# An antibody Fv against a PemK/MazF family toxin

Target, a type II toxin-antitoxin system toxin from a Bacillota bacterium, possibly one domain of it: MKGKKMMKINKGSIYYTNMVQNEKNSTPVLVIQNNIGNEINSTTIITPIIEKEYKGKRKITHIELESLKNIRPNSIVCLEQIRTINKSELHGFVCMLKEREIRKIDKAIKISLGLN

Starting Fv: VH: EVQLVESGGGLVQPGGSLRLSCAASGLTISKYYMSWVRQAPGKGLEWVSVFGRKGYTDNADSVKGRFTISRDNSKNTLYLQMNSLRAEDTAVYYCARREQFQIFTVWGQGTTVTVSS VL: DIQMTQSPSSLSASVGDRVTITCRASQSDYVVVNWYQQKPGKAPKLLIYATDQLQSGVPSRFSGSGSGTDFTLTISSLQPEDFAIYYCQETFFSSRGTTFGPGTKVDIK

The predicted pose of the binder on its target:
Amino acid sequence: MKGKKMMKINKGSIYYTNMVQNEKNSTPVLVIQNNIGNEINSTTIITPIIEKEYKGKRKITHIELESLKNIRPNSIVCLEQIRTINKSELHGFVCMLKEREIRKIDKAIKISLGLN
Amino acid sequence: EVQLVESGGGLVQPGGSLRLSCAASGLTISKYYMSWVRQAPGKGLEWVSVFGRKGYTDNADSVKGRFTISRDNSKNTLYLQMNSLRAEDTAVYYCARREQFQIFTVWGQGTTVTVSS
Amino acid sequence: DIQMTQSPSSLSASVGDRVTITCRASQSDYVVVNWYQQKPGKAPKLLIYATDQLQSGVPSRFSGSGSGTDFTLTISSLQPEDFAIYYCQETFFSSRGTTFGPGTKVDIK
């Protein structure tokens, strides 16, 4: 370790990072790597979350996050932008997705990658 | 240098109308989410409206049906059409550049709207 | 709607003091907080975004922390230019845009 304590990173968690987009501010990302990999490796696999802006047809690779109670989905997981990053580049923990949402994301990942 | 300049505020009676303008320089407003945020005298900040990069709009419930946000790309200007004004709409109205997920990184100086009889 | 409260509503402090301002959300799920500074007659200025990220050009004496319903802004050593009103703002999954806290006024003692 580079003198920095490794964080415990879990699949289904949302963090901010500067490493995904060409914007001045950090962007939220969803951790999609399994927890065995998250525990063992210095890296994890993420996909960006962007704000829903369109009323048009939803892309199969864009998954809407369901809000809790009075919060409507206004966030889209962009599965076409999956990448690996160092765990040390994650900051600003937001939340853990509910199990139902994680299963929805897993199903969409299988479809996007052509898996059964 | 990025700058947002609001105008069009003034004194108006209840039930009246005003149109606010926000002229931008140093940025192309169609590339950003743009919002109006207001502040009543001696009070805190209240989000009012957003115009998305591709034309999405949304308004706070307190102004829905009365206020309409719009954008003129050729003039690089954001507008807020305010109808059926009420006393509680009295505030300084700020134009702001909004990043995704409600981060307001650039603010104008504000324009004052006073609604009274 | 998410309701935001701030504590204290006002405080007096001396230059060099450590100042802590708290913000509480009515709901814990999917809440992320930004912090703004506002001086009299001026527009707000972003200090902290995504709960704990320092905005470019903001002095390192400002820091943010929190999760769930409780969030803090800390000024480690108060400076003369820090006397202002501070607002928190919830941002991430609000169904009605965004909600600001009522503000905390920091005055010179």
């Amino acid at each position: 370790m580079k003198g920095k304590k490794m964080m415990k990173i879990n699949k289904g968690s949302i963090y901010y990072t500067n490493m995904v987009q060409n914007e001045k501010n950090s962007t939220p990302v969803l951790v999609i790597q399994n927890n065995i990999g998250n525990e063992i490796n210095s890296t994890t696999i993420i996909t960006p979350i962007i704000e829903k802006e369109y009323k048009g047809k939803r892309k199969i690779t864009h998954i809407e996050l369901e809000s809790l109670k009075n919060i409507r989905p206004n966030s889209i997981v962009c599965l076409e932008q999956i990448r690996t990053i160092n765990k040390s580049e994650l900051h600003g923990f937001v939340c853990m997705l509910k199990e139902r949402e994680i299963r929805k994301i897993d199903k969409a990942i299988k479809i996007s990658l052509g898996l059964n | 240098e990025v700058q947002l300049v609001e105008s069009g505020g003034g004194l108006v009676q209840p039930g009246g109308s005003l149109r606010l303008s926000c002229a931008a320089s140093g940025l192309t407003i169609s590339k950003y989410y743009m919002s109006w945020v207001r502040q009543a005298p001696g009070k805190g900040l209240e989000w009012v409206s957003v115009f998305g990069r591709k034309g999405y709009t949304d308004n706070a419930d307190s102004v829905k049906g009365r206020f309409t946000i719009s954008r003129d790309n050729s003039k690089n200007t954001l507008y807020l059409q305010m109808n059926s004004l009420r006393a509680e709409d009295t505030a300084v109205y700020y134009c702001a550049r909004r990043e995704q997920f409600q981060i307001f990184t650039v603010w104008g100086q504000g324009t004052t709207v006073t609604v009274s009889s | 709607d998410i309701q935001m409260t701030q504590s204290p509503s006002s405080l007096s402090a001396s230059v060099g003091d450590r100042v802590t301002i708290t913000c509480r959300a009515s709901q814990s799920d999917y809440v992320v907080v930004n912090w703004y500074q506002q001086k009299p007659g001026k527009a707000p200025k972003l200090l902290i975004y995504a709960t704990d990220q320092l905005q470019s050009g903001v002095p390192s004496r400002f820091s943010g922390s929190g999760s769930g319903t409780d969030f803090t802004l800390t000024i480690s050593s108060l400076q003369p230019e820090d006397f202002a009103i501070y607002y928190c703002q919830e941002t991430f999954f609000s169904s009605r845009g965004t909600t600001f806290g009522p503000g905390t006024k920091v005055d010179i003692k």

The site combines strand residues such as Tyr16, Pro28, Ile49, Glu51 and Val94 with loops bearing Asn25, Glu53 and His91. Numbering runs sequentially along each chain, without an antibody scheme. Fv residues are labeled heavy-chain or light-chain, and unlabeled residues are the target's. Each round mutates the parent, the best design so far, and is compared with it. All structures and effects come from computation, not from experiment.

## The heavy-chain loops and CDR-L3

Round 1 combines heavy-chain R53H and R98N. The first arginine has a backbone hydrogen bond with Glu53, and the second a salt bridge with Glu51. Computed binding goes down sharply, and the variant cannot be placed reliably. Removing positive charge near two glutamates is a plausible cause, though neither mutation is isolated.

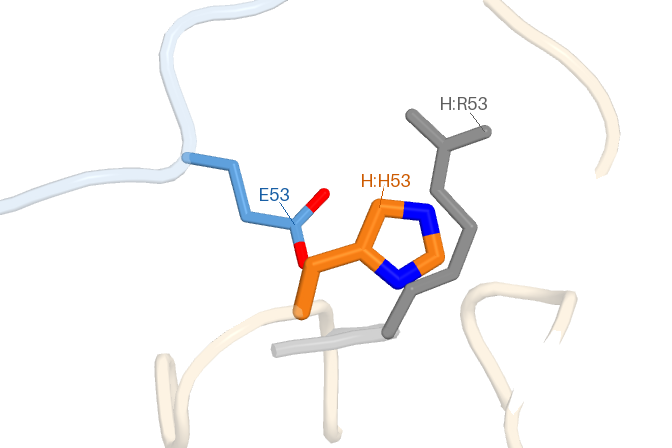
Heavy-chain R53H near Glu53, overlaid on the parent's pose, with the old side chain gray, the new one orange and target residues blue. Throughout, dashed lines are the polar contacts of just the one model drawn; a bond that most other predictions lack is treated as absent in the text.

Round 2 makes light-chain R96Y, at a CDR-L3 position without persistent target contact. This is computed to be strongly unfavorable. The tyrosine makes no lasting contact either, but the Fv shifts. Contacts do not explain the loss; the arginine may support the loop's shape.

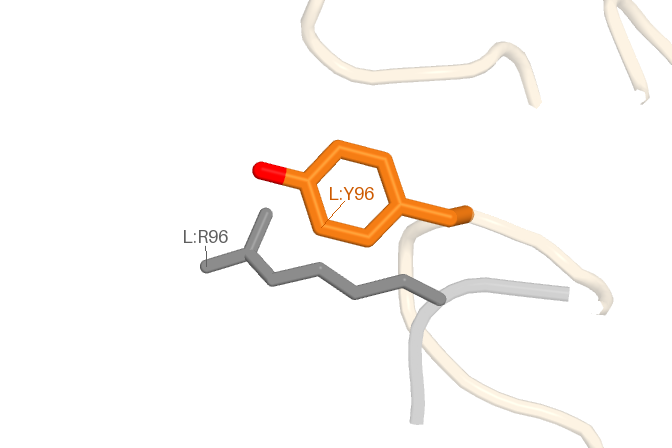
Light-chain R96Y, with the parent overlaid on the new pose and no target residue near enough to draw.

In round 3, heavy-chain F101L replaces a CDR-H3 ring that lies against Pro28, Ile49, Ile50 and Glu51, its backbone hydrogen-bonded to Glu51. Computed binding goes far down, and no dependable pose emerges. Leucine is also hydrophobic, so the ring's size and flat shape probably matter.

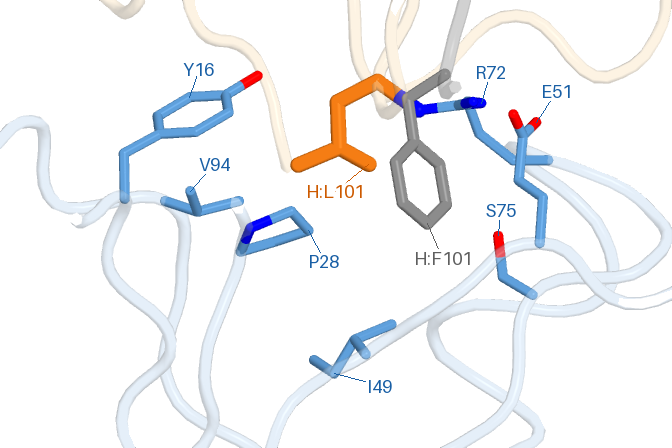
Heavy-chain F101L among Tyr16, Pro28, Ile49, Glu51 and Val94.

## CDR-H2 and the light-chain loops

Round 4 pairs heavy-chain R53L, at the backbone bond to Glu53, with light-chain Y30D, where the CDR-L1 tyrosine rests against Cys95. The pair is computed to be unfavorable. Both contacts survive in a shifted pose. The cost may lie in lost positive charge near Glu53 or in a carboxylate beside a nonpolar surface.

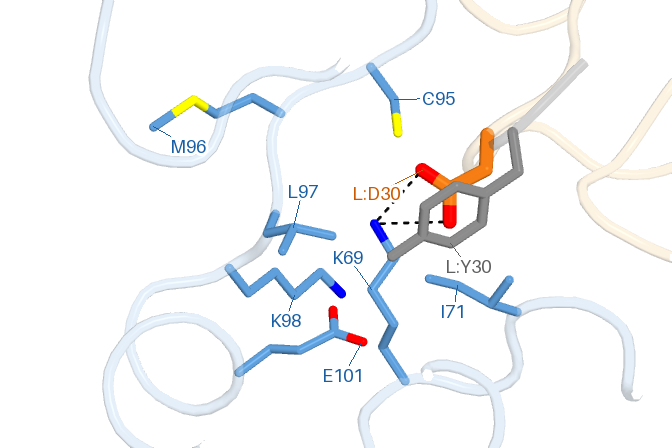
Light-chain Y30D near Ile71, Cys95, Leu97 and Lys98.

Round 5 introduces light-chain S94G at a serine that grazes Ile71. Computed binding is essentially unchanged, and the parent stays. The glycine has no regular contact, while light-chain Phe92 now reaches Ile71, perhaps offsetting the small loss.

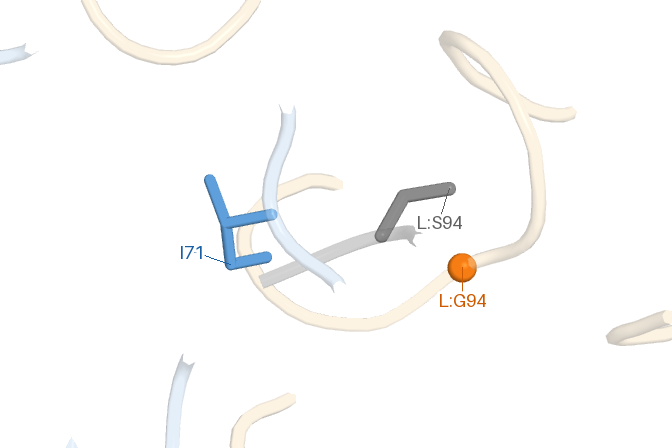
Light-chain S94G beside Ile71.

In round 6, heavy-chain R53F again alters the residue bonded to Glu53, and light-chain D52Y replaces a CDR-L2 aspartate lightly touching His91 and Gly92. Computed binding goes down. The phenylalanine only brushes Glu53 and Tyr54, and the tyrosine settles against Gly92. The pose moves, breaking hydrogen bonds from heavy-chain Lys54 to Glu53 and light-chain Gln53 to His91. The added packing apparently does not repay the lost polar contacts.

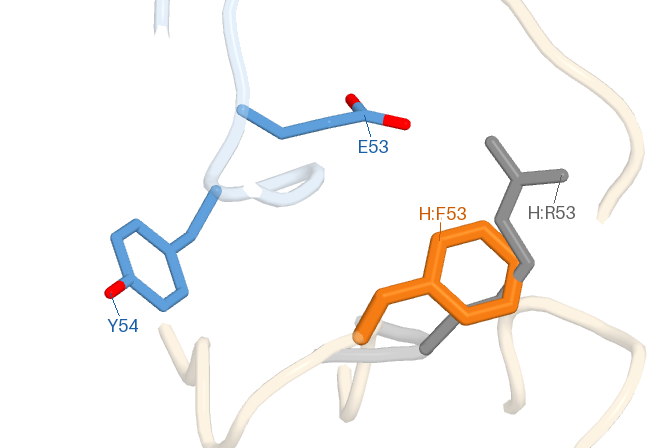
Heavy-chain R53F beside Glu53 and Tyr54.

Round 7 joins heavy-chain D58Y, which lies clear of the target, to light-chain F93L, whose ring contacts Ile71. The computed effect is about neutral, and neither is kept. The tyrosine stays out of contact, while the leucine meets Pro28 and Ile49 and forms a backbone hydrogen bond with Ser75. This suggests the position can do without an aromatic ring.

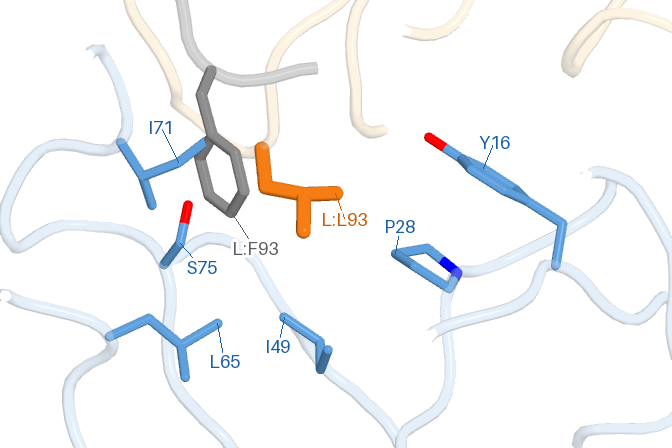
Light-chain F93L near Pro28, Ile49, Ile71 and Ser75, with the parent overlaid on the new pose.

Round 8 makes light-chain A50W and F93W, at residues lying against Tyr16 and Ile71 respectively. Together they are computed to be highly unfavorable, and the modeled pose is uncertain. One or both tryptophans may be too large for the space.

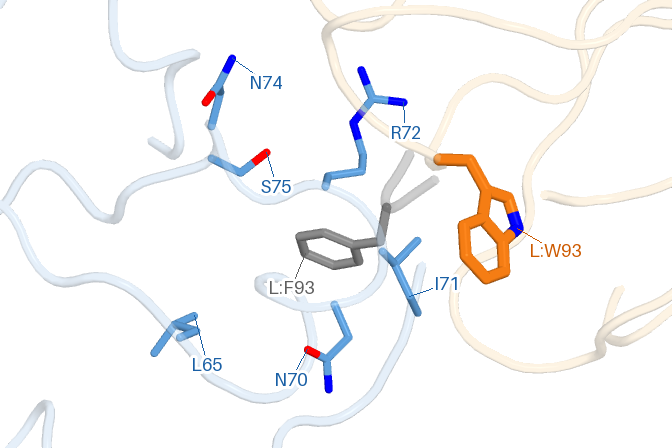
Light-chain F93W near Leu65, Ile71, Arg72 and Ser75.

Round 9 combines light-chain Q53A, at a glutamine that touches and hydrogen-bonds to His91, with light-chain F93I, at the Ile71 contact. Computed binding goes up, and this variant becomes the parent. The alanine only skims His91, and the isoleucine holds no consistent contact, so new contacts do not account for the gain. Smaller side chains may let the light chain seat more easily, but the credit cannot be divided.

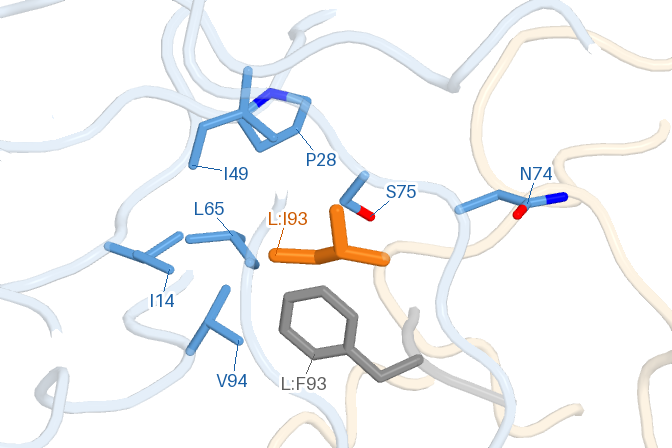
Light-chain F93I near Pro28, Ile49, Leu65 and Ser75.

## CDR-H3 and the surrounding loops

Round 10 repeats heavy-chain F101L, at the ring spanning Pro28 and Ile49 to Glu51, alongside light-chain D29R, at an aspartate salt-bridged to Lys98. Computed binding goes down steeply. In a displaced pose, the leucine contacts Tyr16 and Pro28 but loses the Glu51 bond, as does heavy-chain Gln100. The arginine puts like charge near Lys98. That may add to the harm, though the leucine alone was costly in round 3.

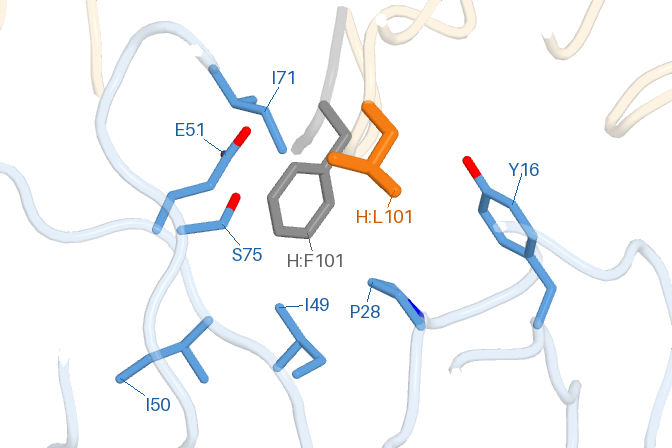
Heavy-chain F101L near Tyr16, Pro28, Ile49 and Glu51.

Round 11 retries light-chain S94G, with the serine now grazing Arg72. Here the mutation is computed to be unfavorable. The glycine makes only faint contact with Ile71 and Arg72, which explains little. Since it was neutral in round 5, added flexibility may cost more next to light-chain Ile93.

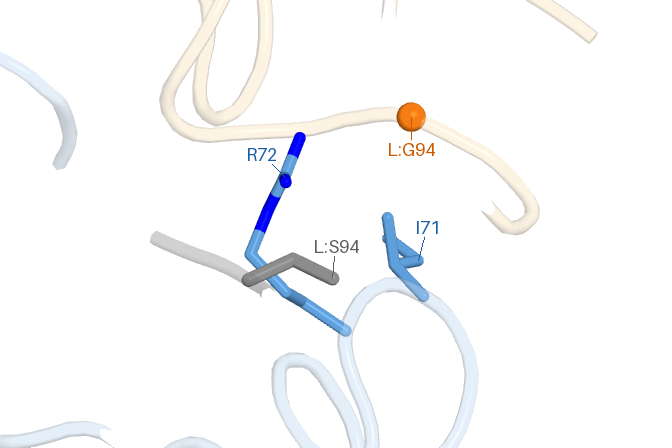
Light-chain S94G near Ile71 and Arg72, with the parent overlaid on the new pose.

In round 12, heavy-chain G52K puts a side chain on a CDR-H2 position with no lasting target contact. It is computed to be favorable and is carried into the parent. The lysine lies along Glu51, forms a salt bridge with it, and hydrogen-bonds to Asn74 and the backbone of target Lys52. A long, positively charged side chain seems well suited to reaching this acidic, polar patch.

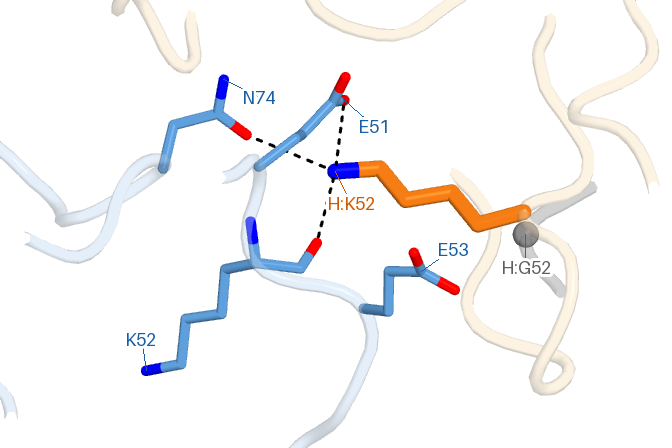
Heavy-chain G52K with target Glu51, Lys52, Glu53 and Asn74.

Round 13 tests heavy-chain Q102P with light-chain R96Y, where neither original residue regularly meets the target. Computed binding goes down markedly. The proline just reaches Arg72, the tyrosine remains out of contact, and light-chain Tyr49 loses its hydrogen bonds to Asn25 and Ser26. Proline may distort CDR-H3, but round 2 suggests that R96Y could suffice for the loss.

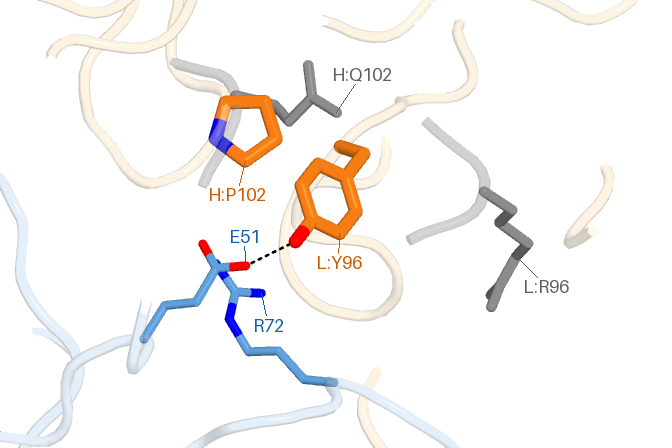
Light-chain R96Y and heavy-chain Q102P near Glu51 and Arg72, with the parent overlaid on the new pose.

## The light-chain framework and nearby loops

Round 14 makes light-chain Y49F. This framework tyrosine lies against Asn25 and Ser26, hydrogen-bonding to the former and to the backbone of the latter. Computed binding goes down. Phenylalanine keeps only the Ser26 packing, and light-chain Gln55 also loses its bond to Asn25. The hydroxyl probably organizes this small polar network.

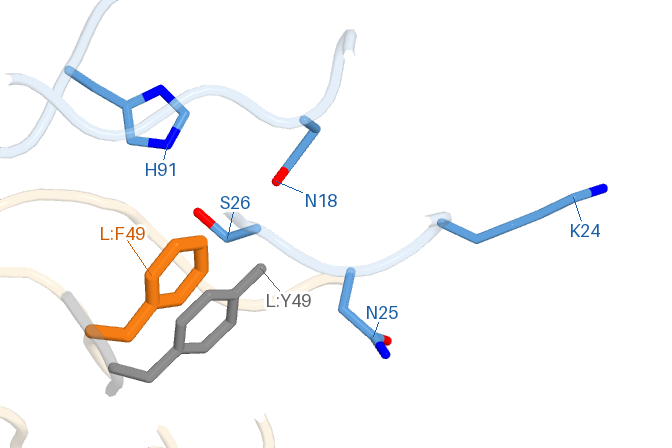
Light-chain Y49F near Asn18, Asn25, Ser26 and His91.

Round 15 couples light-chain Y49F, at the same Asn25 and Ser26 contacts, with light-chain S94G, whose serine now brushes Glu66 and Asn74. The combination is computed to be strongly unfavorable. The same hydrogen bonds vanish, light-chain Tyr30 leaves Leu97, and the glycine makes only glancing contacts. The drop exceeds that of round 14, suggesting that glycine adds its own cost in this parent.

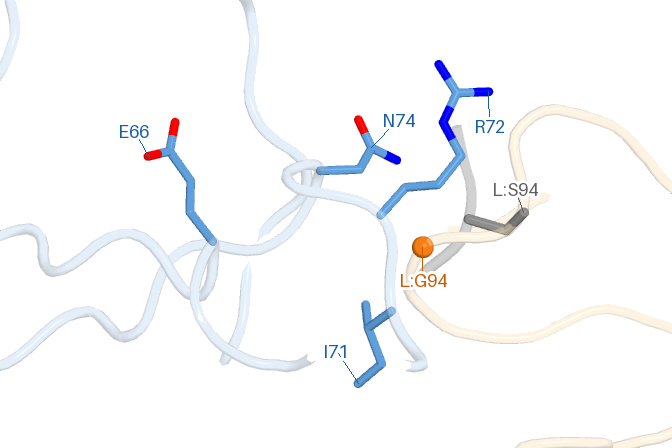
Light-chain S94G near Glu66, Ile71, Arg72 and Asn74.

In round 16, heavy-chain E99D shortens a residue just touching Asn25, and light-chain I93F restores the original ring where isoleucine skims Ile49, Leu65 and Ser75. Computed binding goes down by a wide margin. The aspartate grazes Asn25 and Ser26, and the ring contacts Ile71 and Val94. The Fv shifts, heavy-chain Gln100 lifts from Ile50 and Glu51, and heavy-chain Lys52 loses its bond to the target backbone. Either mutation could be pulling the heavy chain off this strand.

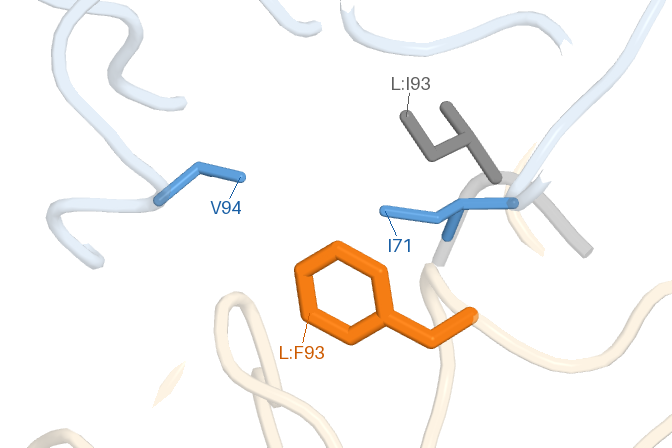
Light-chain I93F near Ile71 and Val94, with the parent overlaid on the new pose.

Round 17 combines light-chain Y30A, at the ring covering Cys95 and Leu97, with light-chain D52E, at an aspartate now hydrogen-bonded to His91 and the Gly92 backbone. This is computed to be very unfavorable. The alanine retains only Cys95, the glutamate falls out of contact, and the pose changes. Lost hydrophobic cover and an overlong acidic side chain may both contribute.

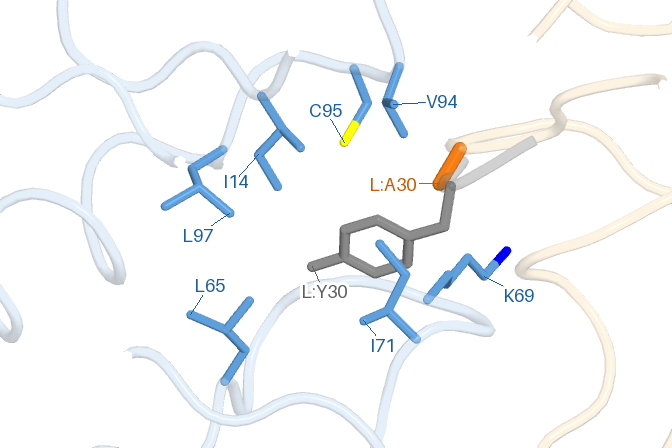
Light-chain Y30A near Ile71, Val94, Cys95 and Leu97.

## The overall interface

The best design is that of round 12, carrying heavy-chain G52K and light-chain Q53A and F93I. Its computed binding is far above that of the start, and its interface is predicted with confidence.

Final Fv: VH: EVQLVESGGGLVQPGGSLRLSCAASGLTISKYYMSWVRQAPGKGLEWVSVFKRKGYTDNADSVKGRFTISRDNSKNTLYLQMNSLRAEDTAVYYCARREQFQIFTVWGQGTTVTVSS VL: DIQMTQSPSSLSASVGDRVTITCRASQSDYVVVNWYQQKPGKAPKLLIYATDALQSGVPSRFSGSGSGTDFTLTISSLQPEDFAIYYCQETFISSRGTTFGPGTKVDIK

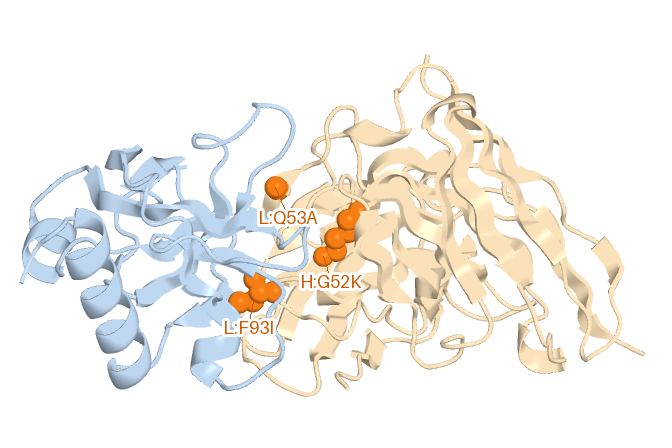
The final complex, with the target pale blue, the Fv pale orange and side chains that differ from the start as orange spheres.

The predictions favor positive charge facing Glu51 and Glu53, supplied by heavy-chain Lys52, Arg53 and Arg98, although only the lysine was tested alone. They favor an aromatic ring at heavy-chain 101 over Pro28, Ile49 and Ile50, with that residue and heavy-chain Gln100 hydrogen-bonded to Glu51. They also favor the hydroxyl of light-chain Tyr49 at the Asn25 loop.

Evidence from paired mutations points to a large side chain at light-chain 30 over Cys95 and Leu97, aspartate at light-chain 52 by His91, small residues at light-chain 50 and 53, and an aliphatic one at light-chain 93. The predictions argue against leucine at heavy-chain 101, paired tryptophans at light-chain 50 and 93, and glycine at light-chain 94 once isoleucine precedes it. They also disfavor tyrosine in place of light-chain Arg96, even though that arginine makes no persistent contact with the target.